Client: What is the target, and where does the binder sit?

Consultant: It is inorganic diphosphatase, the enzyme that hydrolyses pyrophosphate. The binder, a nanobody, is modelled against a largely hydrophobic patch of strands bordered by loops. Every structure and binding effect here is computed, not measured.

Client: These are the sequences, each numbered sequentially rather than by an antibody scheme.

Target: MNAIPSVVHPWHDISIGDNAPDLINCVIEIPKSCKVKYELDKKTGLLRVDRILSSPLSYPANYGFIPRTYGQDNDPLDALVLMQEEVAPLSVLRVRPIGVLLMLDQGEVDDKIICVHADDPHFRHYSHIDQIPKHNLVELKMQVLYYYFH

Starting nanobody: QVQLQESGGGLVQAGGSLRLSCAASERLGGFWSMGWFRQAPGREREFLAQIYITIRFTYYAESVKDRTTISRDNAKNTVYLEMNNLNADDTGIYFCAARKGFFRFSDETPLYWGQGTQVTVSS

This is the structural model for those sequences.
């Protein structure tokens, strides 16, 4: 990090967490139930409003990225956080990664890391994605794909 | 304890290609990465390529990205490195490496290393 930035960049300046990869930080872009598609502006570190979703559907989980990581296309790795409540954009959550939601084979939609909020009493006991009912994962995947294409 | 075994090294003519294999002693799950480094005589070990095992993402060193491909065969716990258009500067010992986590190997040193396999490029 270069000396004296006046603005914290949530991708570059937030630690991934001292107990990575077992417990990590996730920065939220789009809250659960939100109809606004926010995305990180990589230059400024602010969230940009990409669009308002035109459907009665809303985001199925808190959605964001893992700081200090790099996926394809020089973007951070994406995460969906399973927990009971929505949280504000740019919130930092302590999460446990439990698996990966495989999206489309040709890479049109990047795979998503599935995490649980480490401090949510209804979710903190999950340690592997196989512990999540498969129909819930199918519904989650279909909702993410819907928002990507619409 | 993860053990890594490279194979596929040897003598290659300039302009040719290499295909190296790295077998892991056990199945590595979704939050592991595997990758390749090389070390030319008298030089420091150089990162080449990395693959995240489950997320289907790859990362390449800029100097070799145009001619290099990393891939995996999860059924055999094996990762492959293919590199085309070889020249004498590609001569060295090629190492397979692995680490659990999400960081690029340029940011976080791999924890497990293979013994290495010699690649020699003749003119």
């Amino acid at each position: 990090m270069n000396a004296i930035p006046s603005v914290v960049h949530p991708w570059h300046d937030i630690s991934i967490g001292d107990n990575a990869p077992d417990l990590i930080n996730c920065v939220i872009e789009i809250p659960k139930s939100c109809k606004v598609k926010y995305e990180l502006d990589k230059k400024t570190g602010l969230l940009r409003v990409d669009r308002i979703l035109s459907s009665p559907l809303s985001y199925p989980a808190n959605y964001g990225f893992i700081p200090r990581t790099y996926g394809q296309d020089n973007d951070p790795l994406d995460a969906l956080v399973l927990m009971q409540e929505e949280v504000a954009p740019l919130s930092v959550l302590r999460v446990r990664p439990i698996g990966v939601l495989l999206m489309l084979d040709q890479g049109e939609v990047d795979d998503k890391i599935i995490c649980v909020h480490a401090d949510d009493p209804h979710f903190r006991h999950y340690s592997h994605i196989d512990q999540i009912p498969k129909h819930n994962l199918v519904e989650l995947k279909m909702q993410v794909l819907y928002y990507y294409f619409h | 304890q993860v053990q890594l075994q490279e194979s596929g090294g040897g003598l290659v003519q300039a302009g040719g290609s290499l295909r190296l294999s790295c077998a892991a002693s056990e199945r590595l799950g979704g939050f592991w990465s595997m990758g390749w480094f090389r070390q030319a005589p008298g030089r420091e070990r150089e990162f080449l390529a990395q693959i995240y095992i489950t997320i289907r993402f790859t990362y390449y060193a800029e100097s070799v990205k145009d001619r290099t491909t990393i891939s995996r065969d999860n059924a055999k716990n094996t990762v492959y490195l293919e590199m085309n258009n070889l020249n004498a500067d590609d001569t060295g010992i090629y190492f397979c490496a692995a680490r659990k986590g999400f960081f690029r190997f340029s940011d976080e040193t791999p924890l497990y290393w293979g013994q290495g396999t010699q690649v020699t490029v003749s003119s």

Substitutions are all in the nanobody. If we begin with Phe102Ser, do we lose affinity?

Consultant: Yes, predicted affinity falls sharply. Phe102, in CDR3, rests against the target's Ile16, Pro21, Leu77, Pro97 and Ile113. Serine gives no reliable pose, probably because it leaves that hydrophobic surface uncovered.

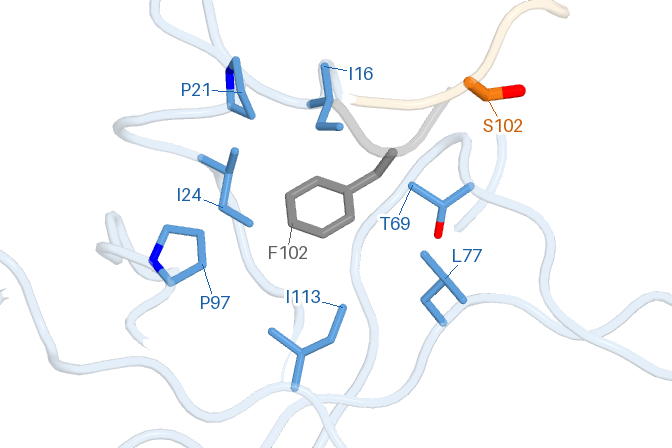
Phe102Ser overlaid on the earlier pose, with the old side chain gray, the new orange, and target residues including Ile16, Pro21 and Leu77 blue. Each close-up shows one of several predicted models, with close polar atoms joined by dashes; the discussion ignores those that don't recur across predictions.

Client: Does Ile55Met make the binder less sticky?

Consultant: No, it is predicted to be stickier. This CDR2 position keeps the target's Val100 and Ile113 and adds Leu77, plausibly through methionine's longer reach. Although the binder's Lys100 loses its salt bridge to target Asp22, this becomes the current lead.

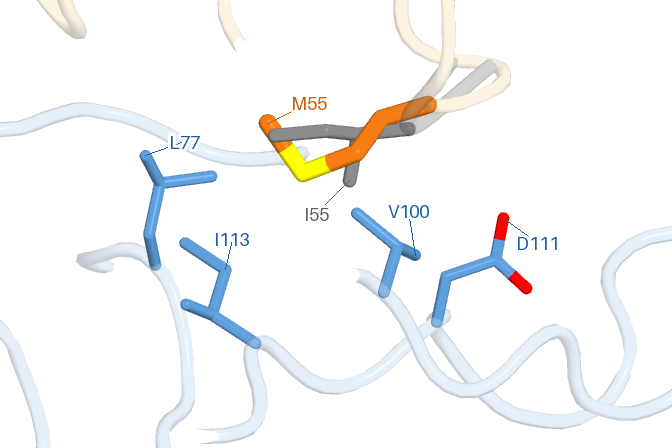
Ile55Met with target Leu77, Val100 and Ile113.

Client: Does Tyr52Asp give better affinity than the current lead?

Consultant: No, far poorer predicted affinity. Tyr52, in CDR2, only grazes the target's Tyr70 and Leu77, yet aspartate yields no dependable pose. Those light contacts hardly explain it; the ring may support the binder's loops.

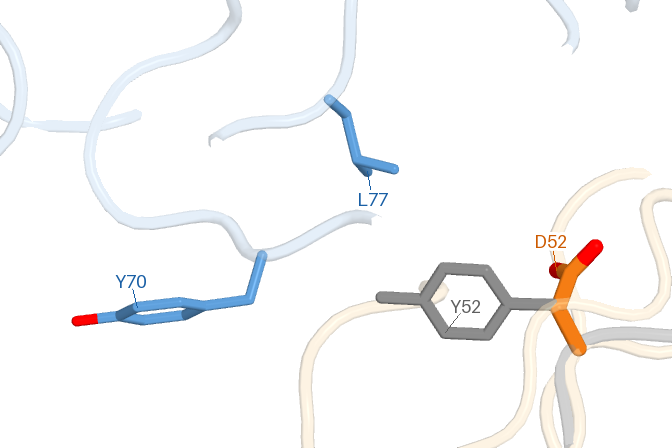
Tyr52Asp overlaid on the earlier pose, near target Tyr70 and Leu77.

Client: Suppose I claim Phe102Val binds better. Do you agree?

Consultant: I disagree; it is predicted to bind far worse, with no convincing pose. Valine is hydrophobic, but probably too small to span the target surface from Ile16 to Ile113 as phenylalanine does.

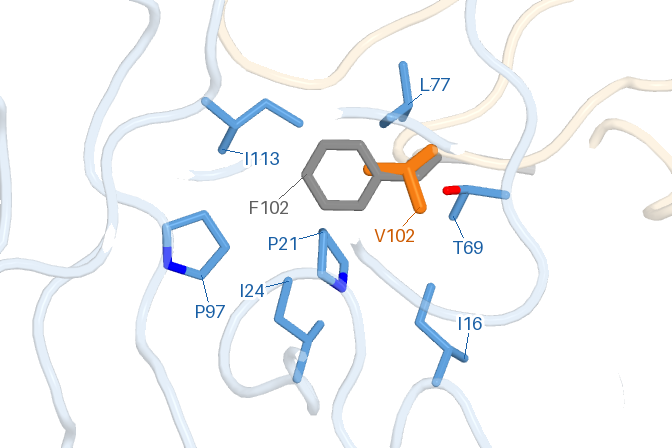
Phe102Val overlaid on the earlier pose, among target Ile16, Leu77 and Ile113.

Client: What happens to binding with Gly30Ser?

Consultant: It is predicted to go up. This CDR1 glycine has no lasting contact, while serine brushes the target's Gly99 and Val100. The binder's Lys100 regains target Asp22, and its Phe102 and Phe103 pick up target Ile24 and Arg68, respectively. Serine may steady the loop. This is now the current lead.

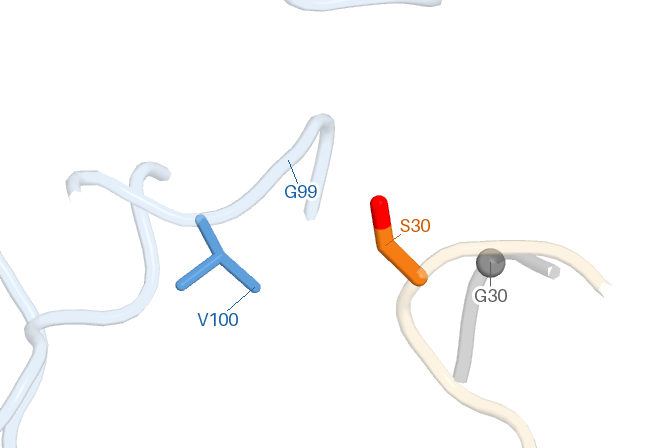
Gly30Ser beside target Gly99 and Val100.

Client: If we make Thr54Glu, do we lose affinity?

Consultant: Yes, predicted affinity falls. Thr54, in CDR2, sits against the target's Val100; glutamate only skims Val100, Leu102 and Asp111. The binder's Arg56 also loses a hydrogen bond to the target's Met103 backbone, and its Phe103 leaves target Arg68. A carboxylate probably suits this hydrophobic spot poorly.

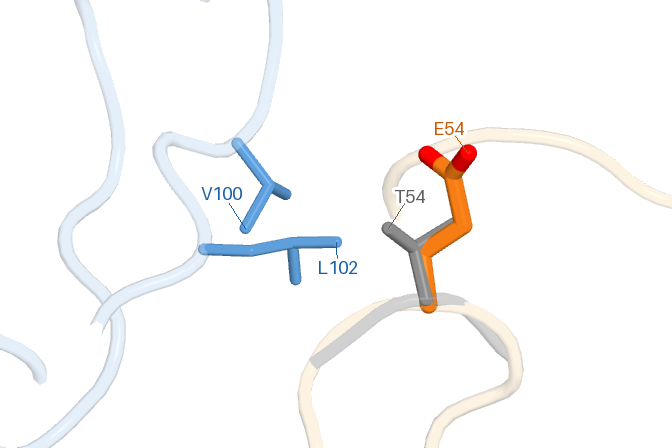
Thr54Glu near target Val100 and Leu102.

Client: Is the Phe31Tyr variant less sticky?

Consultant: Yes, much less in the predictions, with no trustworthy pose. Phe31, in CDR1, lies against the target's Pro97, Ile98, Gly99 and Ile113. The added hydroxyl may lack room or a hydrogen-bonding partner there.

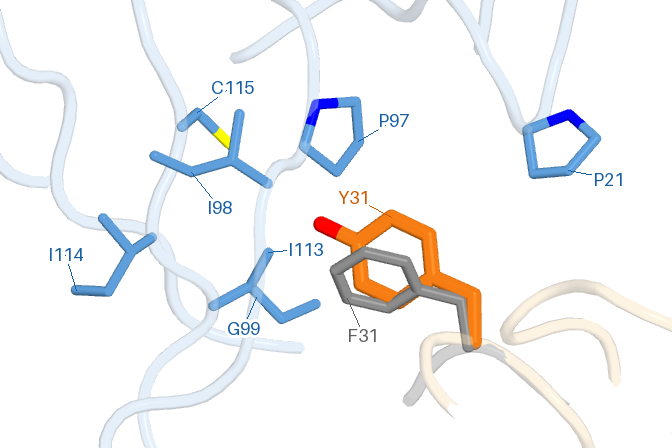
Phe31Tyr overlaid on the earlier pose, by target Pro97, Gly99 and Ile113.

Client: Does Leu111Gly improve on the current lead's affinity?

Consultant: No, predicted affinity is far poorer. Neither residue at this CDR3 position makes lasting target contact, though the binder's Arg56 loses its bond to the target's Met103 backbone. The contacts explain little; leucine may help hold CDR3 in shape.

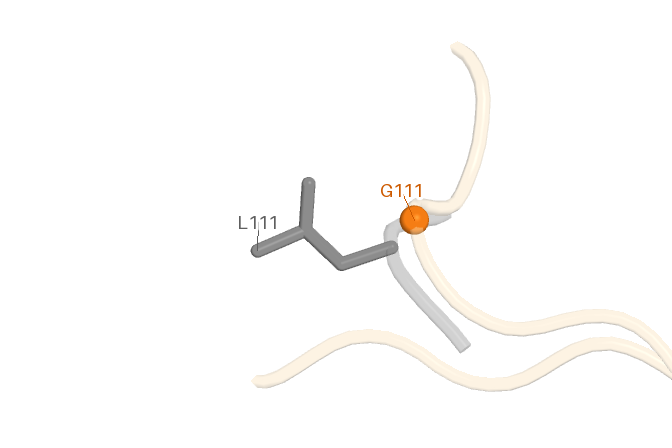
Leu111Gly, with no target residue close enough to draw.

Client: My next claim is that Phe31Leu binds better. Agree or disagree?

Consultant: Disagree; it is predicted to bind worse. Leucine keeps the target's Pro97 and Gly99 but gives up Ile98 and Ile113. Together with the tyrosine result, this suggests a site that fits an unadorned aromatic ring.

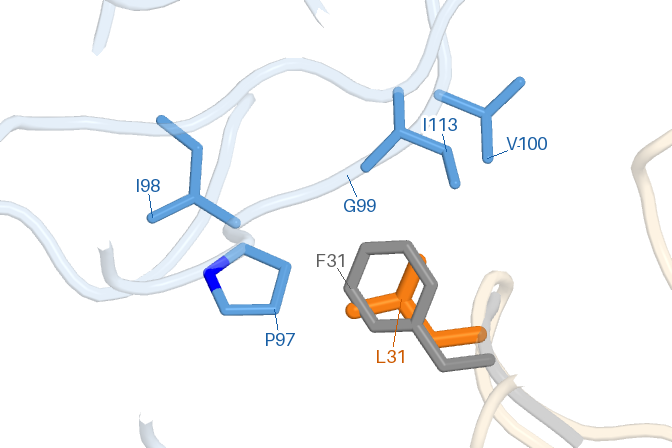
Phe31Leu with target Pro97, Ile98, Gly99 and Ile113.

Client: What does Phe102Ile do to binding?

Consultant: Predicted binding drops steeply. Isoleucine trades all the ring's contacts for the target's Ile66, and the pose shifts. The binder's Thr54, Met55 and Arg56 lose contacts too. Hydrophobicity alone seems insufficient: the broad ring probably anchors the whole arrangement.

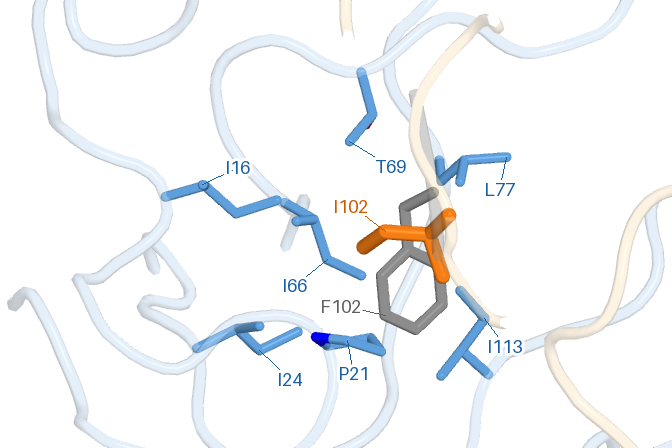
Phe102Ile among target Ile16, Ile66, Leu77 and Ile113.

Client: Would Asp107Leu cost us affinity?

Consultant: Yes, predicted affinity falls a long way, and no credible pose emerges. Asp107, in CDR3, makes only glancing contact with the target's Tyr70, so the interface offers no clear explanation. It might stabilize its own loop.

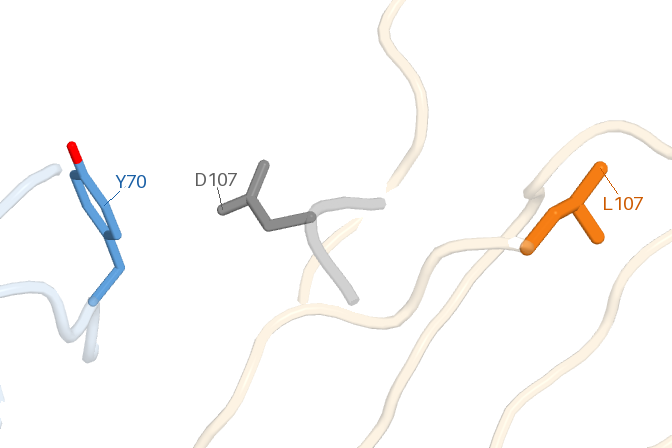
Asp107Leu overlaid on the earlier pose, near target Tyr70.

Client: With Gly101Lys, does the binder become less sticky?

Consultant: Yes, it is predicted to be far less sticky, without a reliable pose. Gly101, in CDR3, just brushes the target's Pro21. Despite the nearby target Asp22, lysine may be too bulky, or the loop may need glycine's backbone freedom.

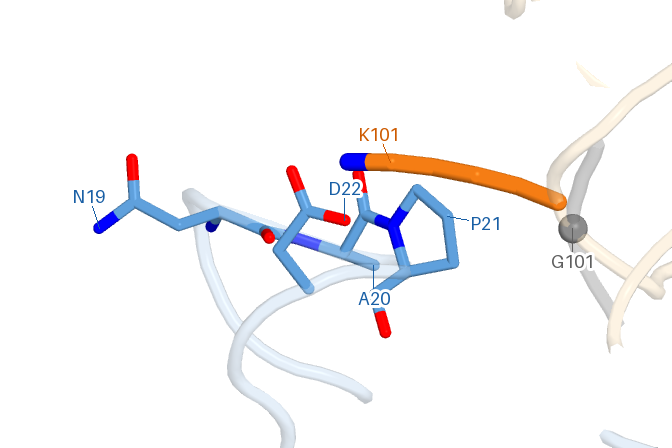
Gly101Lys overlaid on the earlier pose, near target Pro21 and Asp22.

Client: Does Phe57Met give better affinity than the current lead?

Consultant: Yes, better predicted affinity, so it takes over as the current lead. This CDR2 position keeps the target's Gly71 and Leu77 but releases Gln72. The binder's Phe31 gains target Val100, and its Tyr59 hydrogen-bonds to the target's Tyr70 backbone.

Binder Arg56 gains a bond to the target's Asp105 backbone while losing backbone-mediated bonds with Met103 and Asp111, and binder Met55 leaves target Leu77. With such mixed changes, I can only infer that a flexible side chain lets CDR2 settle better.

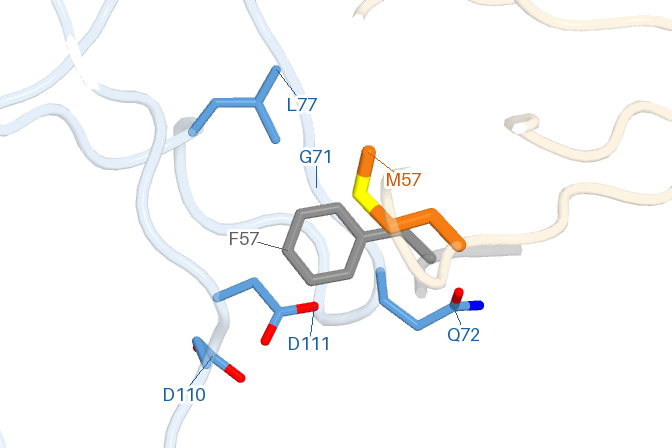
Phe57Met with target Gly71, Gln72 and Leu77.

Client: Say I claim Thr54Glu improves this new lead. Do you agree?

Consultant: No; it is again predicted to bind worse. Threonine's contact with the target's Val100 gives way to a faint touch on Leu102. The repeat suggests that the compact, uncharged residue fits better.

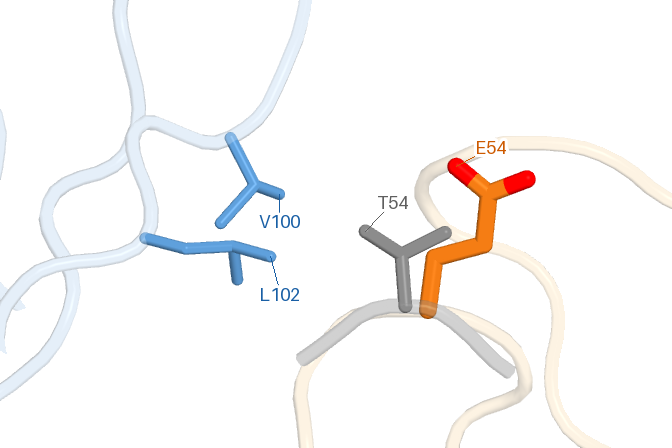
Thr54Glu in the Met57 background, near target Val100 and Leu102.

Client: What happens to binding with Arg104His?

Consultant: It goes down sharply in the predictions. Arg104, in CDR3, hydrogen-bonds to the target's Gly71 backbone and to Asn74; histidine holds no lasting contact, probably for lack of reach. The binder's Met57 gains target Gln72, but its Phe102 loses target Ile24.

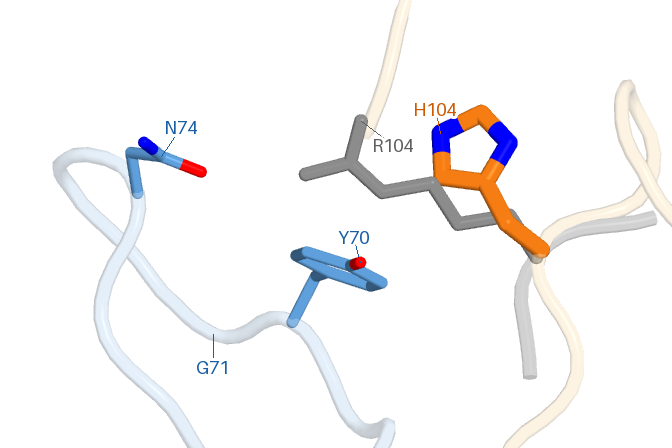
Arg104His near target Tyr70, Gly71 and Asn74.

Client: If we revert with Met55Ile, do we lose affinity?

Consultant: Yes, predicted affinity falls, although both residues contact the target's Val100 and Ile113. The binder's Arg104 exchanges its hydrogen bonds for packing against target Tyr70. Binder Tyr59 also packs there, and binder Arg56 regains a backbone bond with target Asp111. Methionine's advantage may therefore lie partly in how it seats the binder.

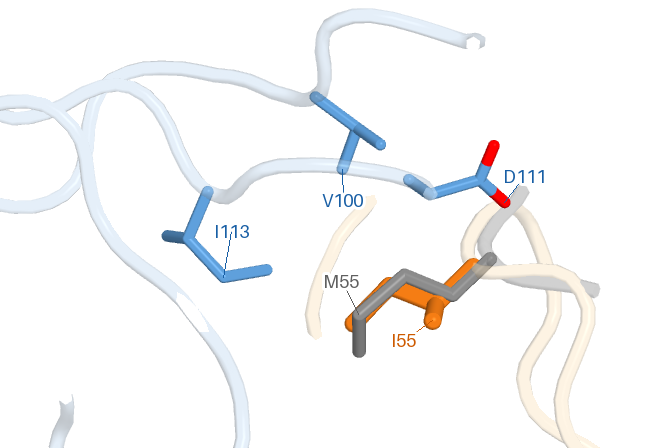
Met55Ile with target Val100, Asp111 and Ile113.

Client: Does Arg104Ile leave the binder less sticky?

Consultant: Yes, far less by prediction, with no dependable pose. Isoleucine's side chain cannot hydrogen-bond to the target's Gly71 or Asn74. Since histidine also fares badly, both length and donor groups seem to matter.

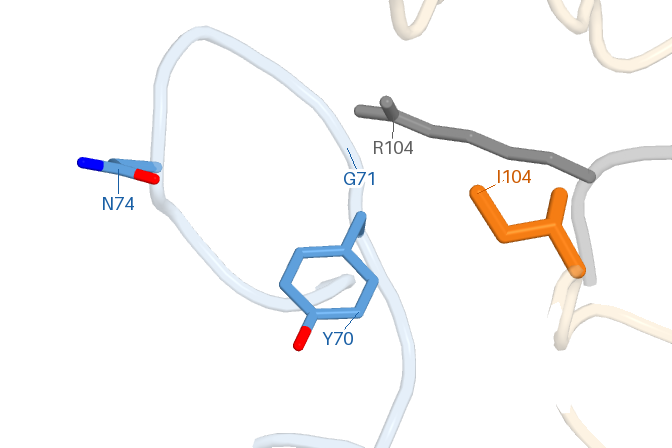
Arg104Ile overlaid on the earlier pose, near target Gly71 and Asn74.

Client: Does Phe103Arg beat the current lead's affinity?

Consultant: No, predicted affinity is far poorer, and no convincing pose appears. Phe103, in CDR3, leans on the target's Ile16 and Arg68. Arginine would remove the aromatic packing and probably repel that like charge.

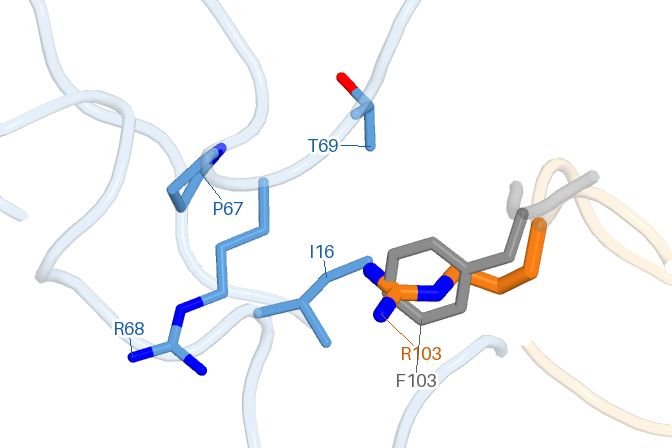
Phe103Arg overlaid on the earlier pose, near target Ile16 and Arg68.

Client: Which design is best overall?

Consultant: Gly30Ser/Ile55Met/Phe57Met, from rounds five, two and thirteen. It is predicted to bind far better than the starting nanobody, with a confidently modelled interface.

Its sequence: QVQLQESGGGLVQAGGSLRLSCAASERLGSFWSMGWFRQAPGREREFLAQIYITMRMTYYAESVKDRTTISRDNAKNTVYLEMNNLNADDTGIYFCAARKGFFRFSDETPLYWGQGTQVTVSS

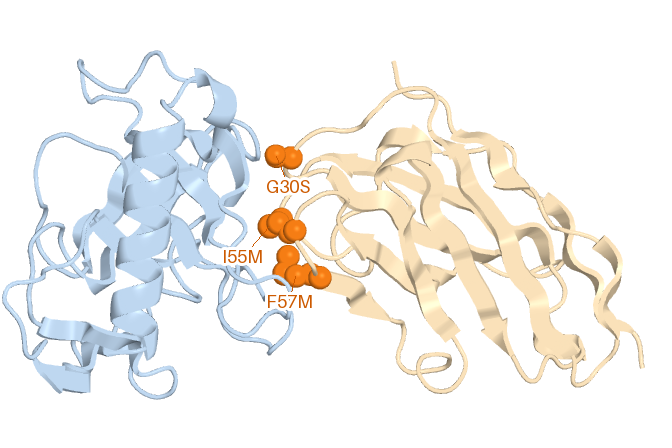
The final complex, target pale blue and binder pale orange, with side chains that differ from the start as orange spheres.

Client: So what does this target want from a binder?

Consultant: The predictions favor phenylalanine at binder positions 31, 102 and 103: the first on the target's Pro97 to Val100 strand, the second across the patch around Ile16, Leu77 and Ile113, the third beside Arg68. They prefer flexible methionines at 55 and 57, compact threonine at 54 and serine at 30.

Around that core, they favor long polar side chains: binder Arg104 hydrogen-bonding to target Gly71 and Asn74. Binder Arg56 and Lys100, though never varied, form modelled salt bridges with target Asp111 and Asp22, respectively.

The predictions argue against shrinking the rings at 31 and 102, adding a hydroxyl at 31, or putting glutamate at 54 or arginine at 103. They also favor keeping the binder's Tyr52, Gly101, Asp107 and Leu111, since little target contact does not make a residue safe to replace.